# Fitting a minibinder to a methionine sulfoxide reductase

The surface this binder covers is mostly loop, with a few strand residues alongside, and it mixes exposed aromatic rings and prolines with glycine-rich turns and charged side chains. It belongs to a eukaryotic peptide-methionine (R)-S-oxide reductase, and the binder is an 81-residue helical miniprotein. Every structure and outcome here is a model's prediction, untested by experiment.

Target sequence: MAQSEEEWRTVLSPEQFRVLREKGTEPPFTGEYDKHYEPGVYCCAGCNAPLYKSDTKFKSGCGWPAFFDAIPGAIERHEDHSFGRTRTEIVCKACGGHLGHVFKGEGFPNPTDERHCVNSISLKFNEGDNKL

Starting binder: GREERRKEAARLLEEFRKLLKNPNAKKYEIIIKASSAFLLAKYFGLPKALGFKSNEEFEDYLIKQAGKRVDPELLRENFYQ

At the outset, binder helix 2 runs past target Pro27 to Phe29, Gly61 to Trp64, and Gly105 to Pro109. Helix 5 and the tail reach target Arg87, Phe103, Glu106 and Arg115. Each round edits the running best, initially this starting binder.

## Round 1

If p.Leu12Phe + p.Ile32Met is introduced, binding is predicted to improve. On helix 1, Phe12 reaches target Phe29, where leucine had no steady contact. On helix 2, Met32 keeps target Cys62 and Phe108 and trades Gly61 for Ser60 and Arg115, perhaps because an unbranched chain reaches farther. Binder Arg5 also gains a hydrogen bond to the target Phe29 backbone. Either edit could be responsible, and both are carried forward.

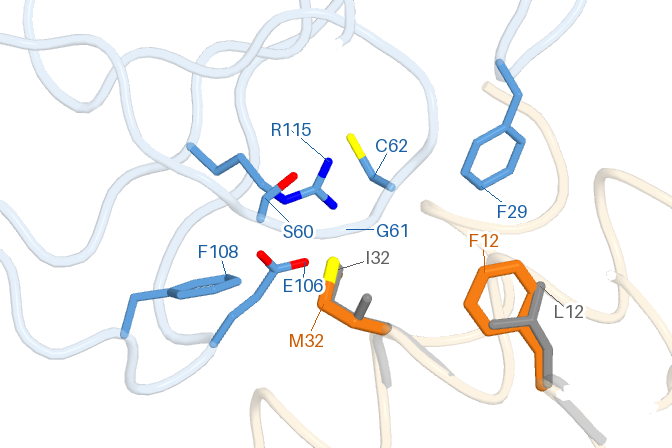
Edits p.Leu12Phe + p.Ile32Met near target Phe29, Ser60, Cys62 and Phe108, with old side chains gray, new ones orange and target residues blue. Throughout, dashed lines are the polar contacts of just the one model drawn; the text goes by what most predictions agree on, which may be fewer bonds.

## Round 2

For the binder carrying p.Phe12Lys + p.Leu39Trp, predicted association is disfavored relative to the running best. Lys12 still touches target Phe29, and Trp39, on helix 2, still touches target Trp64. However, binder Arg5 and Ser36 lose hydrogen bonds to the target backbone, and binder Tyr43 leaves Trp64. The bulky indole may crowd its neighbors, or lysine may suit an aromatic surface poorly.

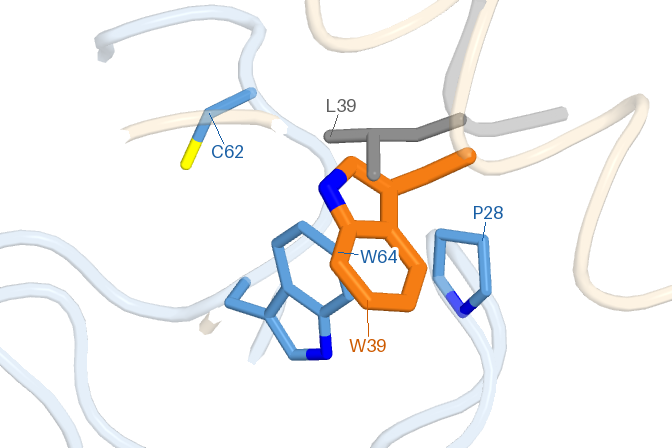
Edit p.Leu39Trp with target Pro28, Cys62 and Trp64.

## Round 3

With p.Leu39Asn + p.Tyr43His + p.Asn78Gln, modelled affinity will probably increase. Asn39 stays against target Trp64, while the smaller His43 ring lets go of it but keeps target Pro27 and Pro28. On helix 5, Gln78 preserves asparagine's contact with target Phe103 and its hydrogen bonds to Glu106 and Arg115. Binder Arg76 gains a main-chain hydrogen bond to target Arg85, though other contacts lapse. Smaller side chains near Trp64 may let the binder settle better. All three edits join the running best.

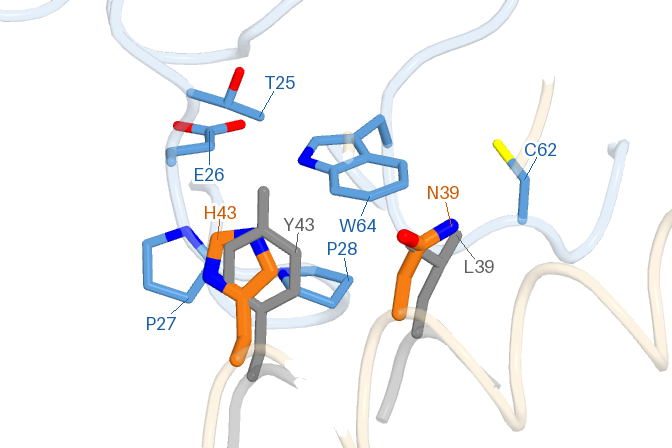
Edits p.Leu39Asn + p.Tyr43His with target Pro27, Pro28 and Trp64.

## Round 4

Given p.Lys27Arg + p.Tyr28Gln + p.Ile31Val, the binder is expected to bind worse. All three sit on helix 2, facing the target's Gly105 to Pro109 loop. Arg27 keeps lysine's hydrogen bond to the Gly105 backbone and adds one to Glu106. Tyr28, however, lay along Glu106 through Pro109, whereas Gln28 only touches Phe108 and bonds to the Gly107 backbone. The shorter Val31 loses Glu106. The new hydrogen bonds apparently cannot make up for the lost packing.

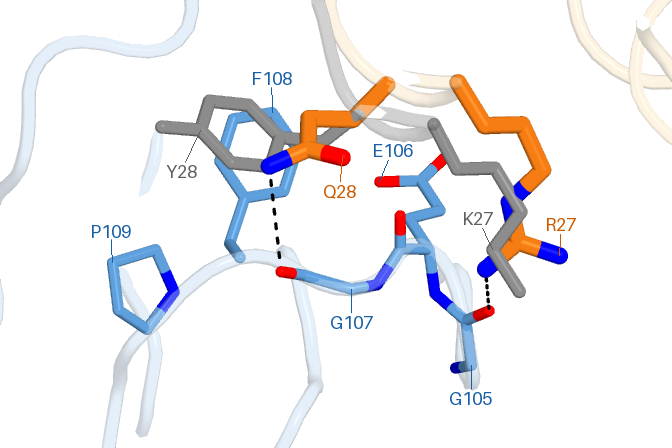
Edits p.Lys27Arg + p.Tyr28Gln along target Gly105 to Pro109.

## Round 5

The p.His43Tyr + p.Arg76Gln + p.Gln78Tyr variant is predicted to bind far more weakly than the running best. Tyr43 regains target Trp64 but loses Pro27, and Gln76 retains the main-chain bond to target Arg85. Tyr78 rests against target Phe103 and Glu106 and bonds to the Lys104 backbone, giving up the hydrogen bonds to Glu106 and Arg115. That loss is my main suspect, since an amide can donate and accept through separate atoms, which suits an acid and an arginine.

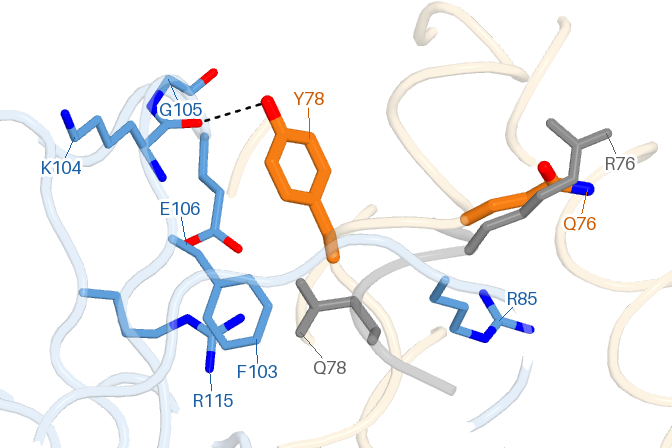
Edits p.Arg76Gln + p.Gln78Tyr with target Arg85, Phe103, Lys104, Glu106 and Arg115.

## Round 6

If p.Lys27Tyr + p.Leu40Phe is introduced, computed binding weakens sharply. Tyr27 still touches target Glu106, but it loses the hydrogen bond to Gly105 and puts no positive charge beside the acid. On helix 2, Phe40 contacts target Phe29 instead of Pro28. Binder Met32 loses target Cys62, and binder Arg76 approaches the like-charged target Arg85, suggesting that the disturbance spreads.

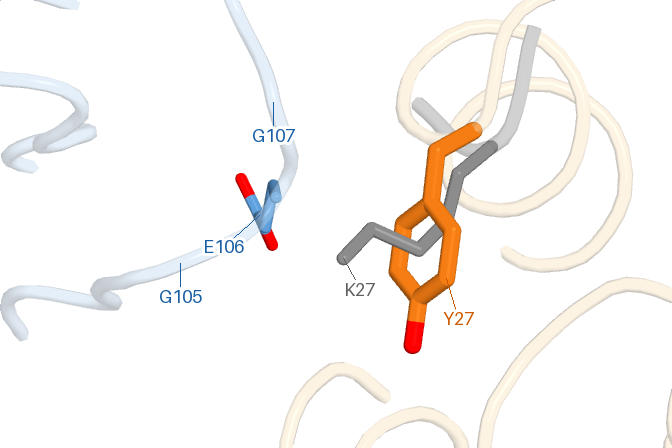
Edit p.Lys27Tyr with target Gly105, Glu106 and Gly107.

## Round 7

For the binder carrying p.Ser36Met + p.His43Ile + p.Tyr80Asp, association is strongly disfavored in the prediction. Met36 touches target Phe29 and Gly61 without serine's hydrogen bond, and Ile43 keeps both target prolines. In the tail, Tyr80 lay against target Phe83 and Arg85, whereas Asp80 only grazes Thr25, Arg85 and Arg87. Binder Glu77 also loses its main-chain bond to Arg87. An acid looks attractive near arginines, but probably cannot replace the ring's broad face.

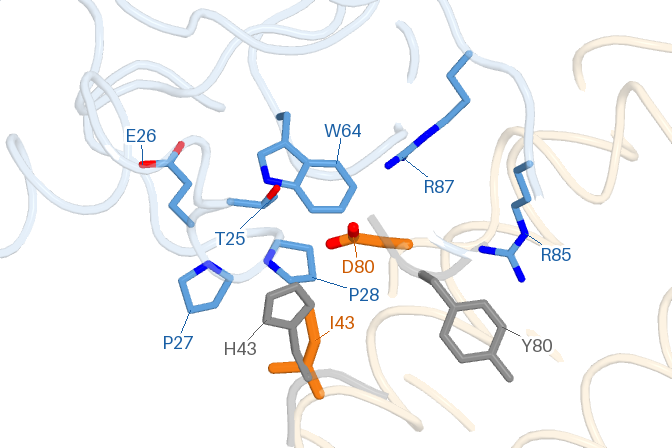
Edits p.His43Ile + p.Tyr80Asp with target Pro27, Pro28, Arg85 and Arg87.

## Round 8

With p.Tyr28Met + p.Ile31His, predicted affinity falls steeply. Met28 touches target Glu106 and Phe108, but loses Gly107, Pro109 and the backbone-to-backbone hydrogen bond with Glu106. His31 finds no steady partner, and the unedited binder Lys27 releases target Gly105 and Glu106. These three binder positions seem to hold the loop together as a unit.

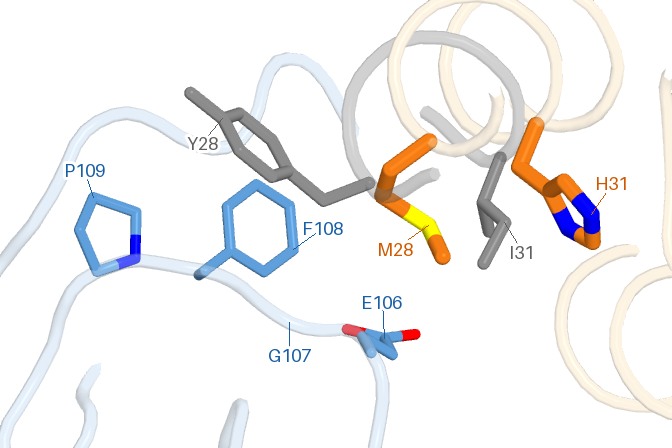
Edits p.Tyr28Met + p.Ile31His along target Glu106 to Pro109.

## Round 9

Given p.Tyr28Ala + p.Met32Lys + p.Leu40Ile, the binder is expected to bind much worse. Ala28 retains only target Phe108. Lys32 touches target Gly61 and Cys62 but abandons Ser60, Phe108 and Arg115, plausibly because a positive charge is unwelcome beside that arginine. Ile40 exchanges target Pro28 for Phe29. Thinning the cover over Phe108 from two positions at once may explain the size of the drop.

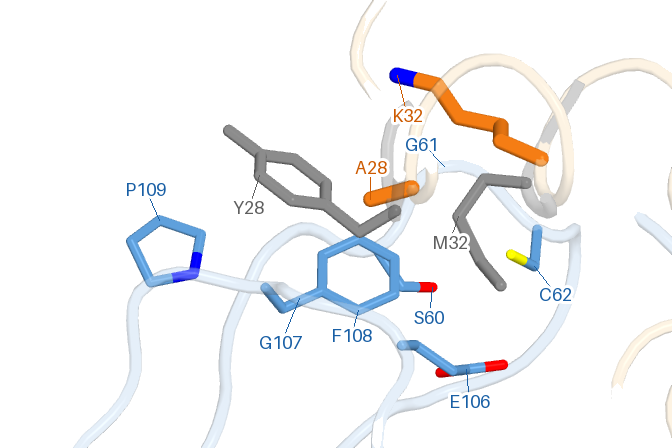
Edits p.Tyr28Ala + p.Met32Lys with target Gly61, Cys62, Glu106 and Phe108.

## Round 10

The p.Ser36Ala + p.Lys42Tyr + p.Glu77Gln variant should bind more strongly than the running best, by prediction. Ala36 keeps target Phe29 and gives up the Gly61 hydrogen bond, though alanine generally favors a helix. Tyr42, also on helix 2, brushes target Phe83, where lysine had no steady contact. On helix 5, Gln77 keeps target Arg87 and Phe103 and adds a hydrogen bond to the Thr86 backbone, for which an amide has the donor that a carboxylate lacks. Binder Leu40 now touches target Phe29 as well as Pro28. The three edits go forward together.

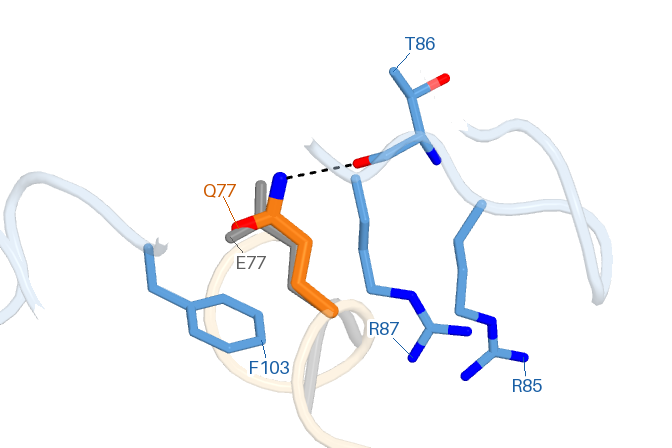
Edit p.Glu77Gln with target Arg85, Thr86, Arg87 and Phe103.

## Round 11

If p.Leu40Met + p.Phe44Tyr + p.Glu73Ile is introduced, predicted binding stays about the same. Met40 keeps target Phe29 but not Pro28, and Tyr44 meets target Pro27 as phenylalanine did. On helix 5, Ile73 gives up only glancing contacts with target Arg85 and Thr86. Binder Tyr80 loses a main-chain bond to target Arg87 at no evident net cost. The running best stands.

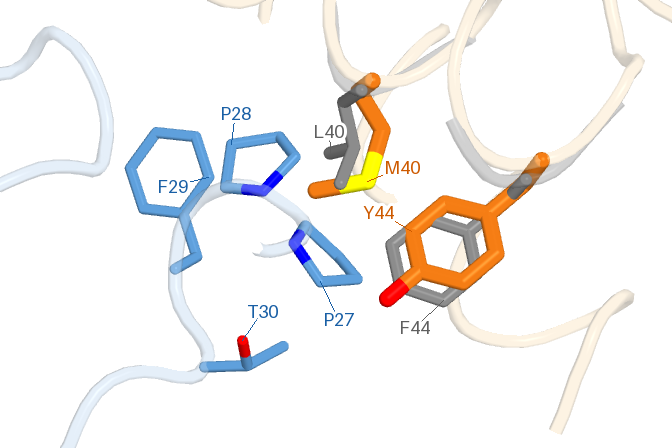
Edits p.Leu40Met + p.Phe44Tyr with target Pro27 to Thr30.

## Round 12

For the binder carrying p.Tyr42Trp + p.Arg76Gln, computed association is on par with the running best, which is retained. Trp42 makes fuller contact with target Phe83, without apparent reward. Gln76 keeps the bond to target Arg85, which comes from the binder's main chain and needs no particular side chain. This also makes p.Arg76Gln an unlikely culprit in round 5.

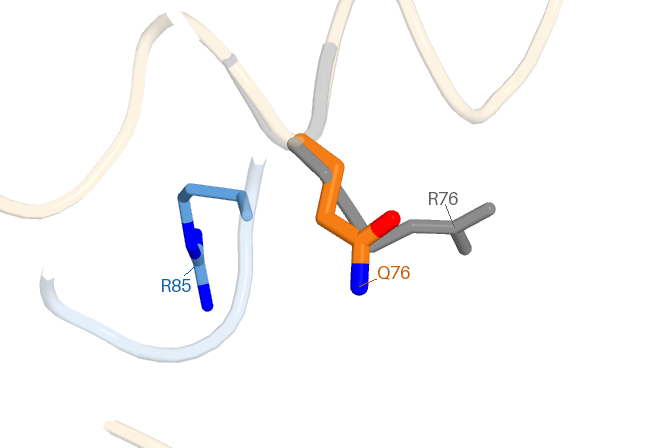
Edit p.Arg76Gln with target Arg85.

## Round 13

With p.Met32Phe + p.Tyr42Trp + p.Gln81Lys, modelled affinity will probably stay put. Phe32 meets the same target residues as methionine, suggesting room for either large hydrophobe, and Trp42 again lies against target Phe83. At the binder's C-terminus, Lys81 keeps target Trp64 and Phe103 but brings like charge near Arg115. Small gains and losses may cancel, and nothing is adopted.

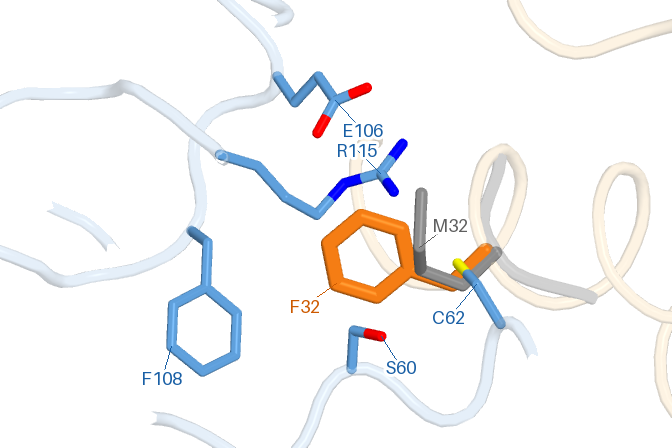
Edit p.Met32Phe with target Ser60, Cys62, Phe108 and Arg115.

## Round 14

Given p.Phe12Tyr + p.Phe79Tyr + p.Gln81Glu, the binder is predicted to bind worse. Tyr12 stays on target Phe29. Glu81 keeps target Trp64 and forms a salt bridge with Arg87, but leaves Phe103. Meanwhile, binder residues 77, 79 and 80 all lose their main-chain hydrogen bonds to Arg87, and Tyr79 only skims Arg85 and Arg87. The salt bridge may draw the arginine out of a better arrangement.

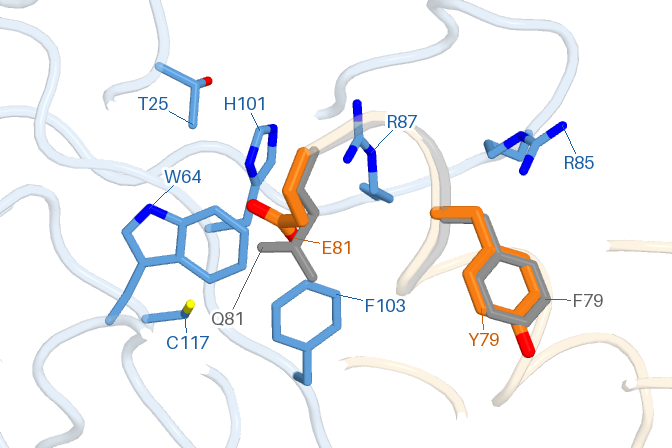
Edits p.Phe79Tyr + p.Gln81Glu with target Trp64, Arg85, Arg87 and Phe103.

## Round 15

The p.Phe12Leu + p.Arg76Met variant is expected to bind on par with the running best, which stays. Leu12 now reaches target Phe29, so a ring seems unnecessary here, hinting that Met32 mattered more in round 1. Met76 preserves the main-chain bond to target Arg85, as glutamine did.

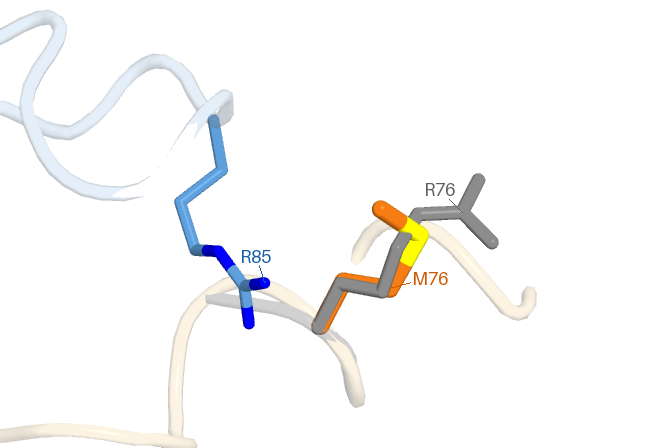
Edit p.Arg76Met with target Arg85.

## Round 16

If p.Arg5Tyr + p.Tyr28Asn + p.Ala36Leu is introduced, binding is predicted to weaken. On helix 1, Tyr5 is as peripheral as arginine was, just brushing target Thr30. Leu36 adds target Gly61 and Cys62 to its Phe29 contact. Asn28 keeps the backbone bond to target Glu106 and touches Gly107 and Phe108, but no longer lies against Glu106 or Pro109. The missing ring is a likely cause, though leucine could also be too bulky.

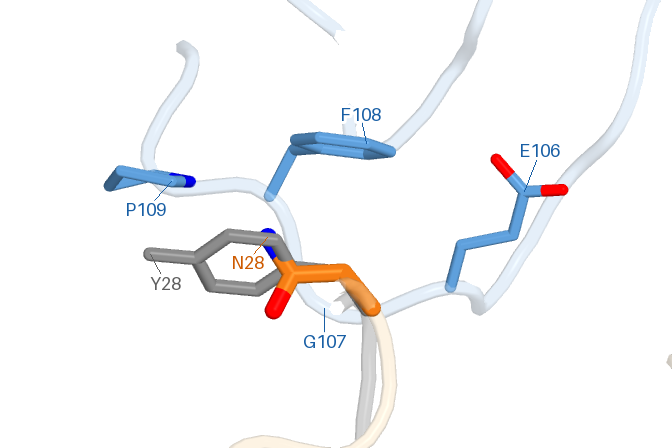
Edit p.Tyr28Asn along target Glu106 to Pro109.

## The overall best

The round 10 design, which also carries the edits of rounds 1 and 3, is predicted to bind far better than the starting binder, with a confidently modelled interface.

Final binder: GREERRKEAARFLEEFRKLLKNPNAKKYEIIMKASAAFNLAYHFGLPKALGFKSNEEFEDYLIKQAGKRVDPELLRQQFYQ

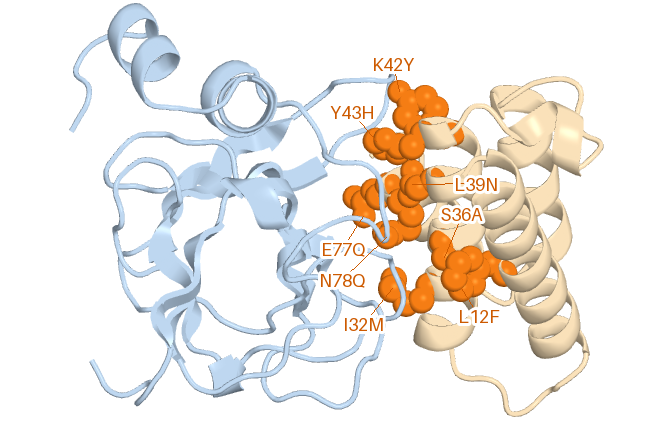
The whole final complex, with the target pale blue, the binder pale orange and side chains that differ from the start as orange spheres.

## What this target wants

Because edits came in groups, each preference is an inference. Against the target's Gly105 to Pro109 loop, the predictions favor binder Lys27, Tyr28 and Ile31: a hydrogen-bonding cation, a broad ring and a hydrophobe long enough to reach Glu106. Every variant that replaces Tyr28 fares worse. Binder position 32 suits methionine or phenylalanine against target Cys62 and Phe108.

Across target Pro27 to Phe29 and Trp64, the favored binder has compact Ala36, Asn39 and His43, with hydrophobic or aromatic side chains at 12, 40 and 44. Near target Phe103, it has amides at 77 and 78, bonding to target Thr86 and to Glu106 and Arg115, respectively. Binder Tyr80 covers target Phe83 and Arg85, while the tail's main chain holds Arg87. Binder position 76 tolerates varied side chains.

The predictions argue against lysine at binder position 32, bulk at 36 or 39, tyrosine at 27 or 78, and acids at 80 or 81, even when a salt bridge is on offer.